# Substitutions in a minibinder against an ArsR family regulator

The target is an ArsR family transcriptional regulator.

Target sequence: MSYADELRKHARIAILRFLEDAPKYTSNVSMLATQLPRVGIAFTRDQVTTEAHWLAEQGLVEVEDHAGFLVVVATTRGVEIAQGIARHPDIQRPRPGA

Starting binder sequence: DRERLARALRRLARAIDEAGLPEPFVELLGSQVQRYLKFVRDVRRDARDDPDNDGEGERRKRRKVRKAYRDAKDHTSELIGYVHRVAAQMRQ

Predicted complex (target, then binder):
């Protein structure tokens, strides 16, 4: 397992936790890209977009394209992973209180 | 800092009103503004709770708070741009 794979797993759980903390589980790619560095993940907007689409393929978020403004909404399953109730092998497990 | 964010928010509200956006889109934009405001509040709270209060620590905390307001302003300006683009698409 590569460092890049571990970093993506970390970014994925961070994104889900930011969404779980957001009103109506709804955020956008630009805001997520601003938040990730605060937890040690320096992803570009394009990298965040890639991970958001990957999460959507897994049924964990929905991505809505509003004329290039990319809205991201966590699904119930995405929230369960953020809370540690469910697991995904390619997503890091959330730490309590983080 | 705070004033610049406030001006951007007023410009956003005006852009929404002028474009005549459907209510679900207006609600979405409002939710994202609330996210930006919560981000600023969280950074301010973390700065107040940080025990590092010497001169260097105070300057560092002020810089973090100013950056948070600037980031929120920039995100709000991004929303204004997208409102204009959506409005243009609705006219086609």
């Amino acid at each position: 397992m590569s460092y890049a794979d571990e970093l993506r797993k970390h970014a994925r759980i961070a994104i889900l936790r930011f969404l779980e903390d957001a009103p109506k589980y709804t955020s956008n790619v630009s805001m997520l890209a601003t938040q990730l560095p605060r937890v040690g993940i320096a992803f570009t907007r394009d990298q965040v977009t890639t991970e958001a689409h990957w999460l959507a393929e897994q049924g964990l978020v929905e991505v809505e394209d509003h004329a290039g403004f990319l809205v991201v909404v966590a699904t119930t399953r995405g929230v369960e992973i953020a809370q540690g109730i469910a697991r995904h092998p390619d997503i890091q497990r959330p730490r309590p209180g983080a | 800092d705070r004033e610049r964010l406030a001006r951007a928010l007023r410009r956003l509200a005006r852009a929404i009103d002028e474009a005549g956006l459907p209510e679900p889109f207006v609600e979405l934009l409002g939710s994202q503004v609330q996210r930006y405001l919560k981000f600023v509040r969280d950074v301010r709270r973390d700065a107040r709770d940080d025990p590092d209060n010497d001169g260097e620590g105070e300057r560092r905390k002020r810089r973090k708070v100013r950056k948070a307001y600037r980031d929120a302003k920039d995100h709000t300006s991004e929303l204004i741009g997208y409102v204009h683009r959506v409005a243009a698409q609705m006219r086609q």

All structures and binding outcomes here are computer predictions, not measurements.

## Helices 2 and 3 of the binder

Step 1. Does S31I, in helix 2, improve the binder's affinity for the target?

Prediction: Yes, affinity improves, and this variant becomes the current lead. Serine only grazes target P23 and T26, whereas isoleucine rests against both and K24. The larger, nonpolar side chain probably buries more of this patch, outweighing a lost hydrogen bond from binder Q32 to the target's T26 backbone.

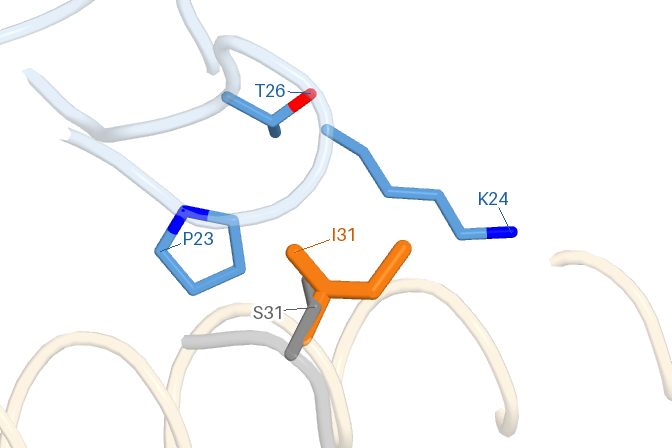
S31I, with the old side chain gray, the new one orange, and target P23, K24 and T26 blue. Dashes in these pictures mark polar contacts in a single prediction; the discussion ignores those that don't recur across predictions.

Step 2. What happens to affinity when H75S is introduced into helix 3?

Prediction: Affinity falls sharply. Histidine lies against target S30 and M31 and hydrogen-bonds to T34, while serine scarcely reaches M31. It is probably too small to cover this surface.

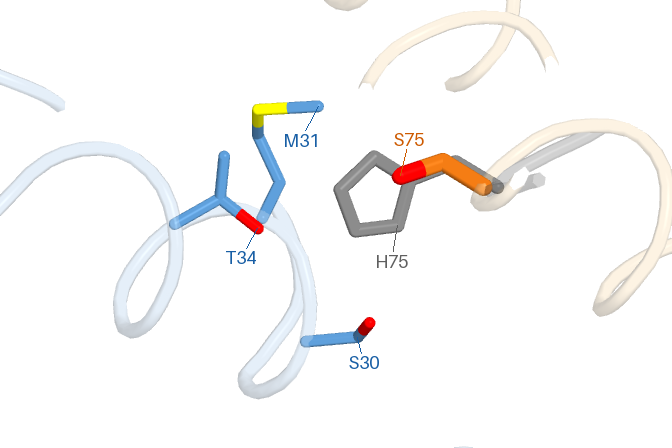
H75S with target S30, M31 and T34.

Step 3. Would the Q89F variant bind less well than the current lead?

Prediction: Yes, less well. Glutamine, near the end of helix 3, brushes target A67, and phenylalanine finds no lasting contact. So small a difference hardly explains the decline.

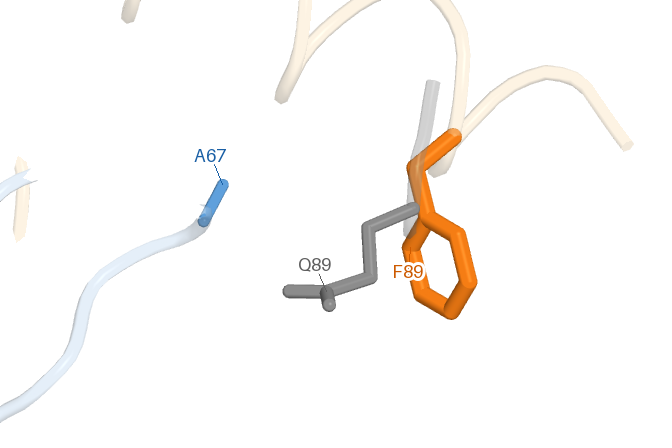
Q89F beside target A67.

## Along helix 2

Step 4. Does F39V weaken or strengthen the binder's grip?

Prediction: It weakens it greatly. Phenylalanine spans target M31, T34 and R38, but valine reaches only M31, and binder D46 loses its salt bridge to target R38. The broad ring may both cover this target helix and steady the arginine.

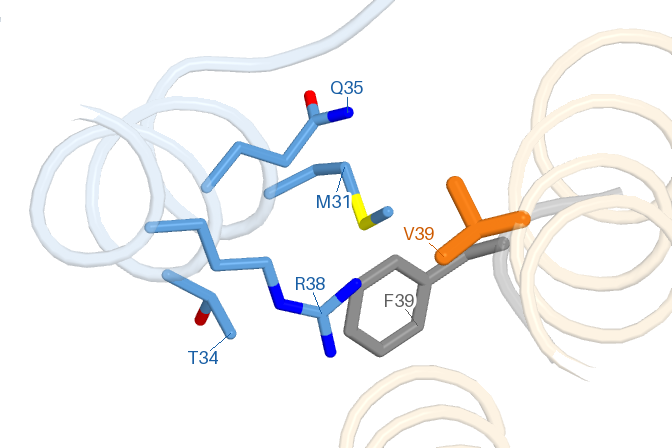
F39V with target M31, T34, Q35 and R38.

Step 5. Is Y36I a favorable change for binding?

Prediction: It is neutral, and the lead keeps Y36. Isoleucine gives up tyrosine's hydrogen bond to target N28 but still meets M31. That nonpolar contact may suffice, though new contacts elsewhere, including binder Y82 with target H66, could compensate.

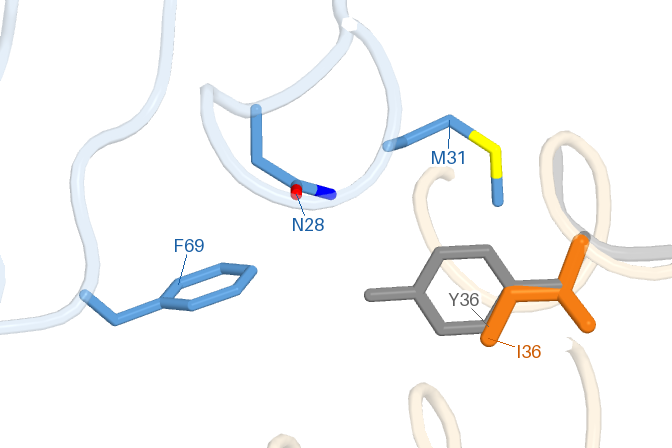
Y36I near target N28, M31 and F69.

Step 6. If we swap in I31A, does the binder hold on any differently?

Prediction: Yes, its hold loosens. Alanine sustains none of isoleucine's contacts with target P23, K24 and T26. Like serine, it seems too short for this patch.

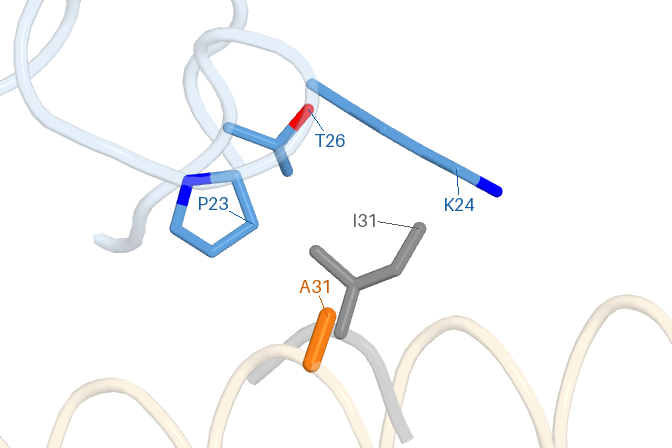
I31A with target P23, K24 and T26.

Step 7. Does Q32Y improve affinity?

Prediction: No, affinity drops steeply. Glutamine sits against target S27 and F69 and hydrogen-bonds to N28. The tyrosine variant cannot be placed reliably on the target, so crowding by the ring is only a guess.

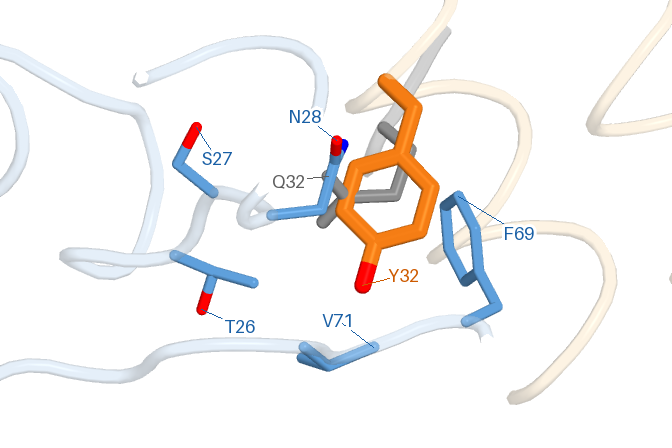
Q32Y among target S27, N28 and F69.

Step 8. What becomes of affinity when F25Q is introduced?

Prediction: It holds steady, and the lead keeps F25. Phenylalanine leans on target H66, while glutamine makes no stable contact, suggesting that this ring contributes little.

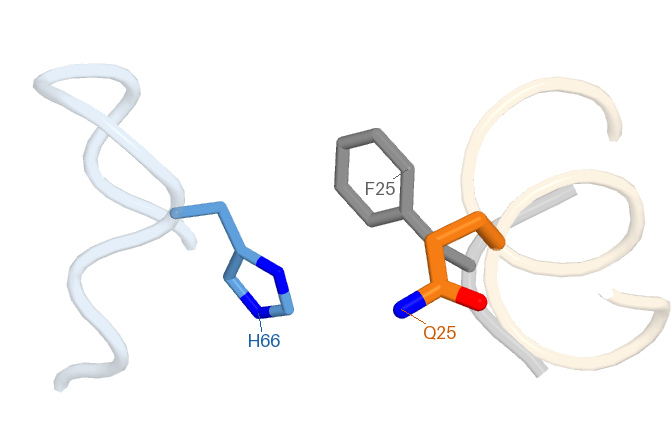
F25Q beside target H66.

Step 9. Would the R35N variant bind less well than the current lead?

Prediction: No, it would bind better, and R35N joins S31I in the lead. Arginine touches target A22 and P23 and hydrogen-bonds to target Q35. Asparagine instead nestles against target P23 and S27 and hydrogen-bonds to the T26 backbone. Its short amide may suit that backbone while sacrificing less flexibility on binding.

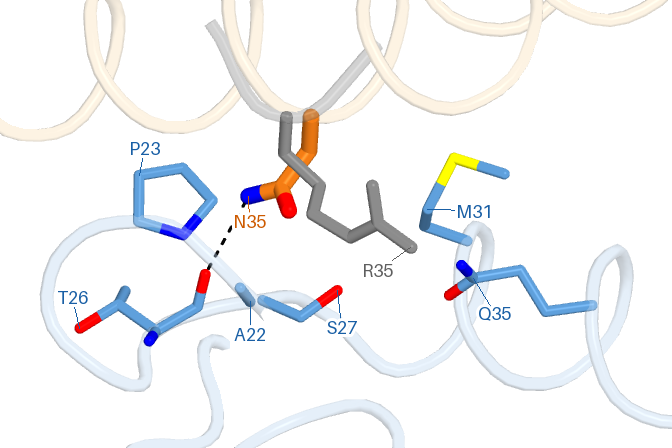
R35N with target A22, P23, T26, S27 and Q35.

Step 10. Does N35I weaken or strengthen the grip?

Prediction: It weakens it. Isoleucine contacts target P23, T26, S27 and M31, but its side chain cannot hydrogen-bond to the T26 backbone. Binder I31 and Q34 also lose touch with target P23. The added nonpolar surface apparently fails to repay these losses.

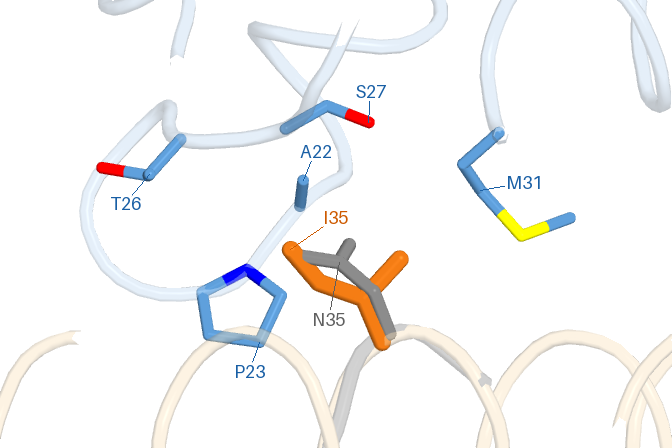
N35I with target P23, T26, S27 and M31.

## Helix 3 and position 32 of helix 2

Step 11. Is E78R favorable for binding?

Prediction: It is neither favorable nor harmful, so E78 stays. Glutamate forms a salt bridge with target R45, and arginine puts a like charge there instead. Tolerance of this reversal suggests the pairing matters little, perhaps because water screens it.

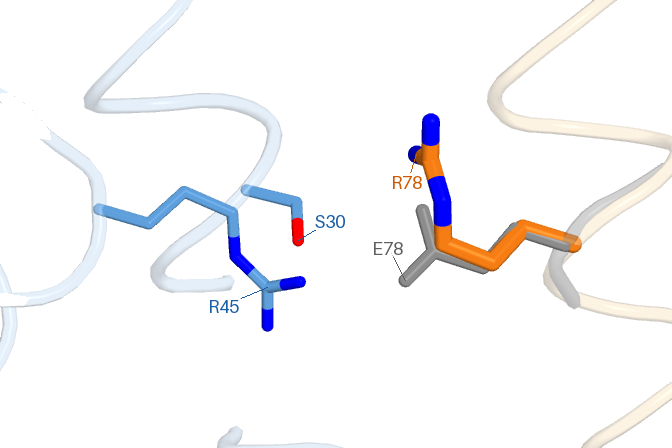
E78R near target S30 and R45.

Step 12. With Q32A swapped in, does the binder hold on any differently?

Prediction: Not really, and the lead retains Q32. Alanine loses glutamine's hydrogen bond to target N28 and its contact with S27, only skimming N28 and F69. Glutamine's interactions therefore appear dispensable.

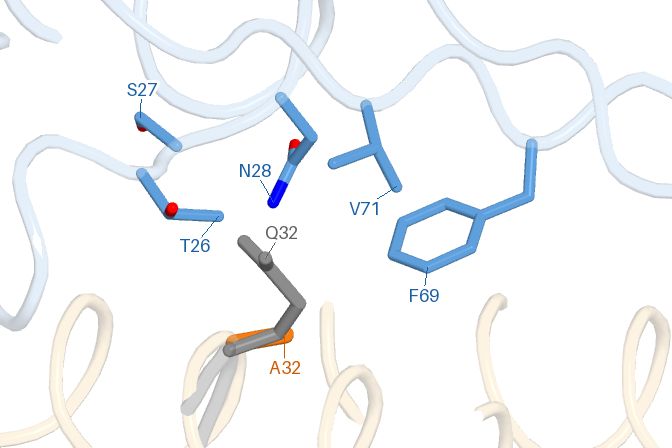
Q32A among target S27, N28 and F69.

Step 13. Does D71R improve affinity for the target?

Prediction: No, affinity is steady, and D71 remains. Aspartate and arginine both lie against target T34, an uncharged residue that plausibly has little preference between them.

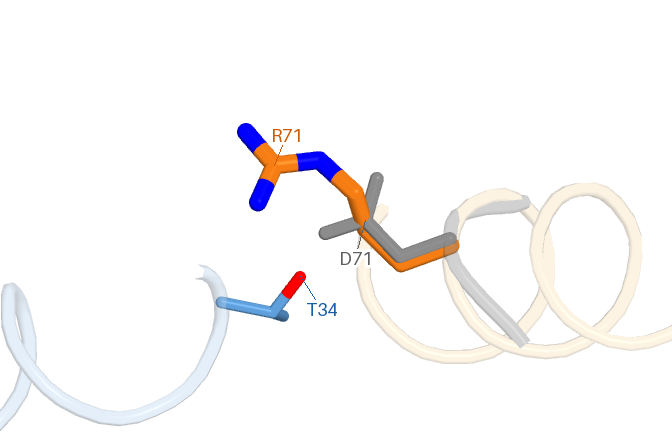
D71R beside target T34.

Step 14. What happens to affinity with Y82D?

Prediction: It holds steady, leaving the lead unchanged. Tyrosine covers target A67, G68 and F69, while aspartate meets only F69. The ring's loop contacts may be minor, or a regained hydrogen bond from binder Y36 to target N28 may offset their loss.

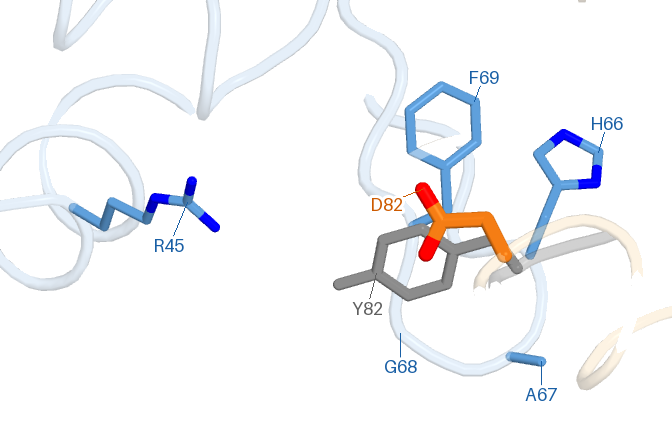
Y82D with target A67, G68 and F69.

Step 15. Would the H75I variant bind less well than the current lead?

Prediction: No, about as well, and H75 is kept. Isoleucine loses the hydrogen bond to target T34 but preserves contact with S30 and M31. Serine lost both the bond and the snug fit, so filling the space seems to matter more than hydrogen bonding.

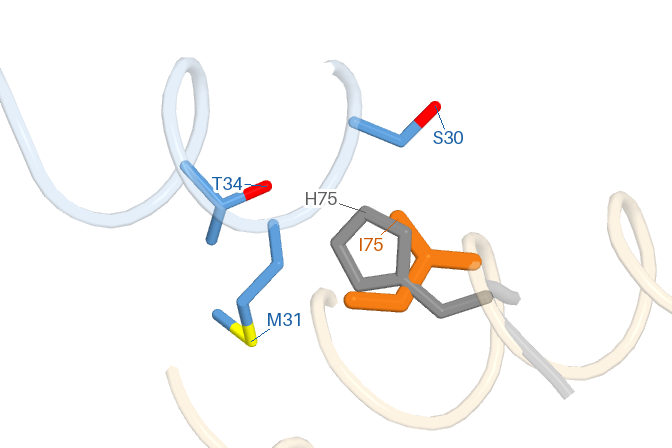
H75I with target S30, M31 and T34.

Step 16. Now that the lead carries N35, does Q32Y weaken or strengthen its grip?

Prediction: It again weakens it greatly. Tyrosine presses against target S27, N28 and F69 without glutamine's hydrogen bond, and binder N35 loses contact with target P23 and S27. Since alanine is tolerated without that bond, the ring's bulk is the likelier cause.

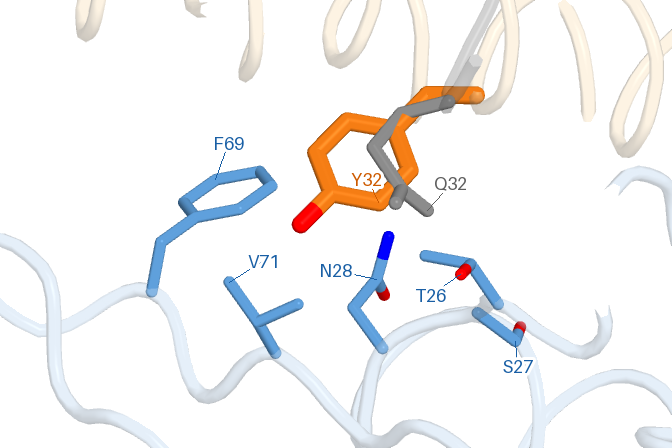
Q32Y with target T26, S27, N28, F69 and V71.

Step 17. Is E78T a favorable substitution?

Prediction: It is neutral, and the lead stands. Threonine drops the salt bridge to target R45 and finds no steady partner. As with E78R, charge here appears unimportant.

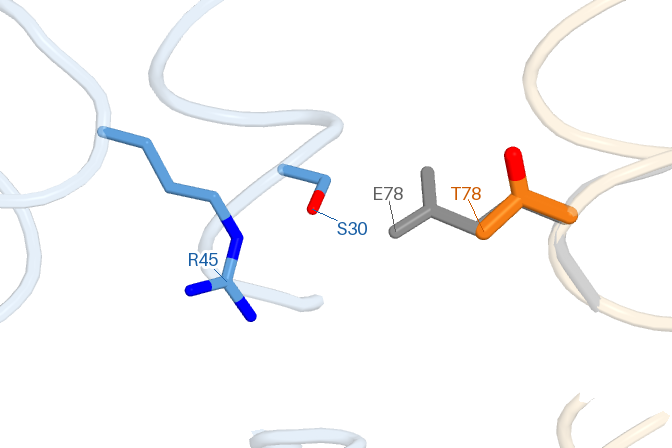
E78T near target S30 and R45.

## The whole interface

The best design in the series carries S31I and R35N. It is predicted to bind far better than the start, with a confidently modelled interface.

Final binder sequence: DRERLARALRRLARAIDEAGLPEPFVELLGIQVQNYLKFVRDVRRDARDDPDNDGEGERRKRRKVRKAYRDAKDHTSELIGYVHRVAAQMRQ

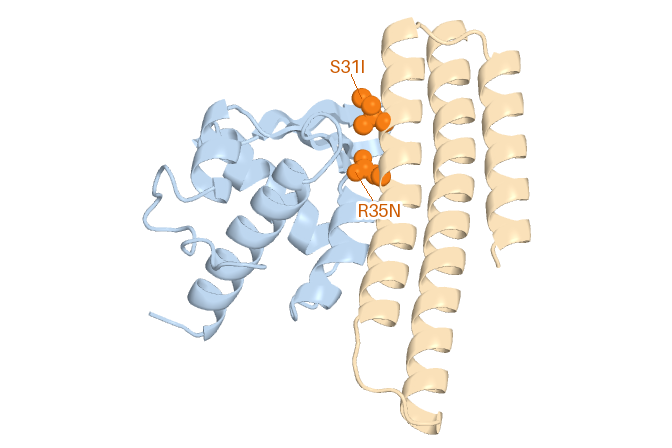
The final complex, with the target pale blue, the binder pale orange, and the S31I and R35N side chains as orange spheres.

The predictions favor substantial side chains at three binder positions: isoleucine at 31 against target P23, K24 and T26; phenylalanine at 39 across target M31, T34 and R38; and histidine or isoleucine at 75 over target S30 and M31. At binder position 35, they prefer asparagine, which hydrogen-bonds to the target's T26 backbone, over arginine or isoleucine.

Binder positions 25, 36, 71, 78 and 82 tolerate the single substitutions tried, including charge reversals at 71 and 78. To preserve predicted binding, avoid shrinking binder residues 31, 39 or 75, placing phenylalanine at 89, or putting tyrosine at 32, where glutamine or alanine fits.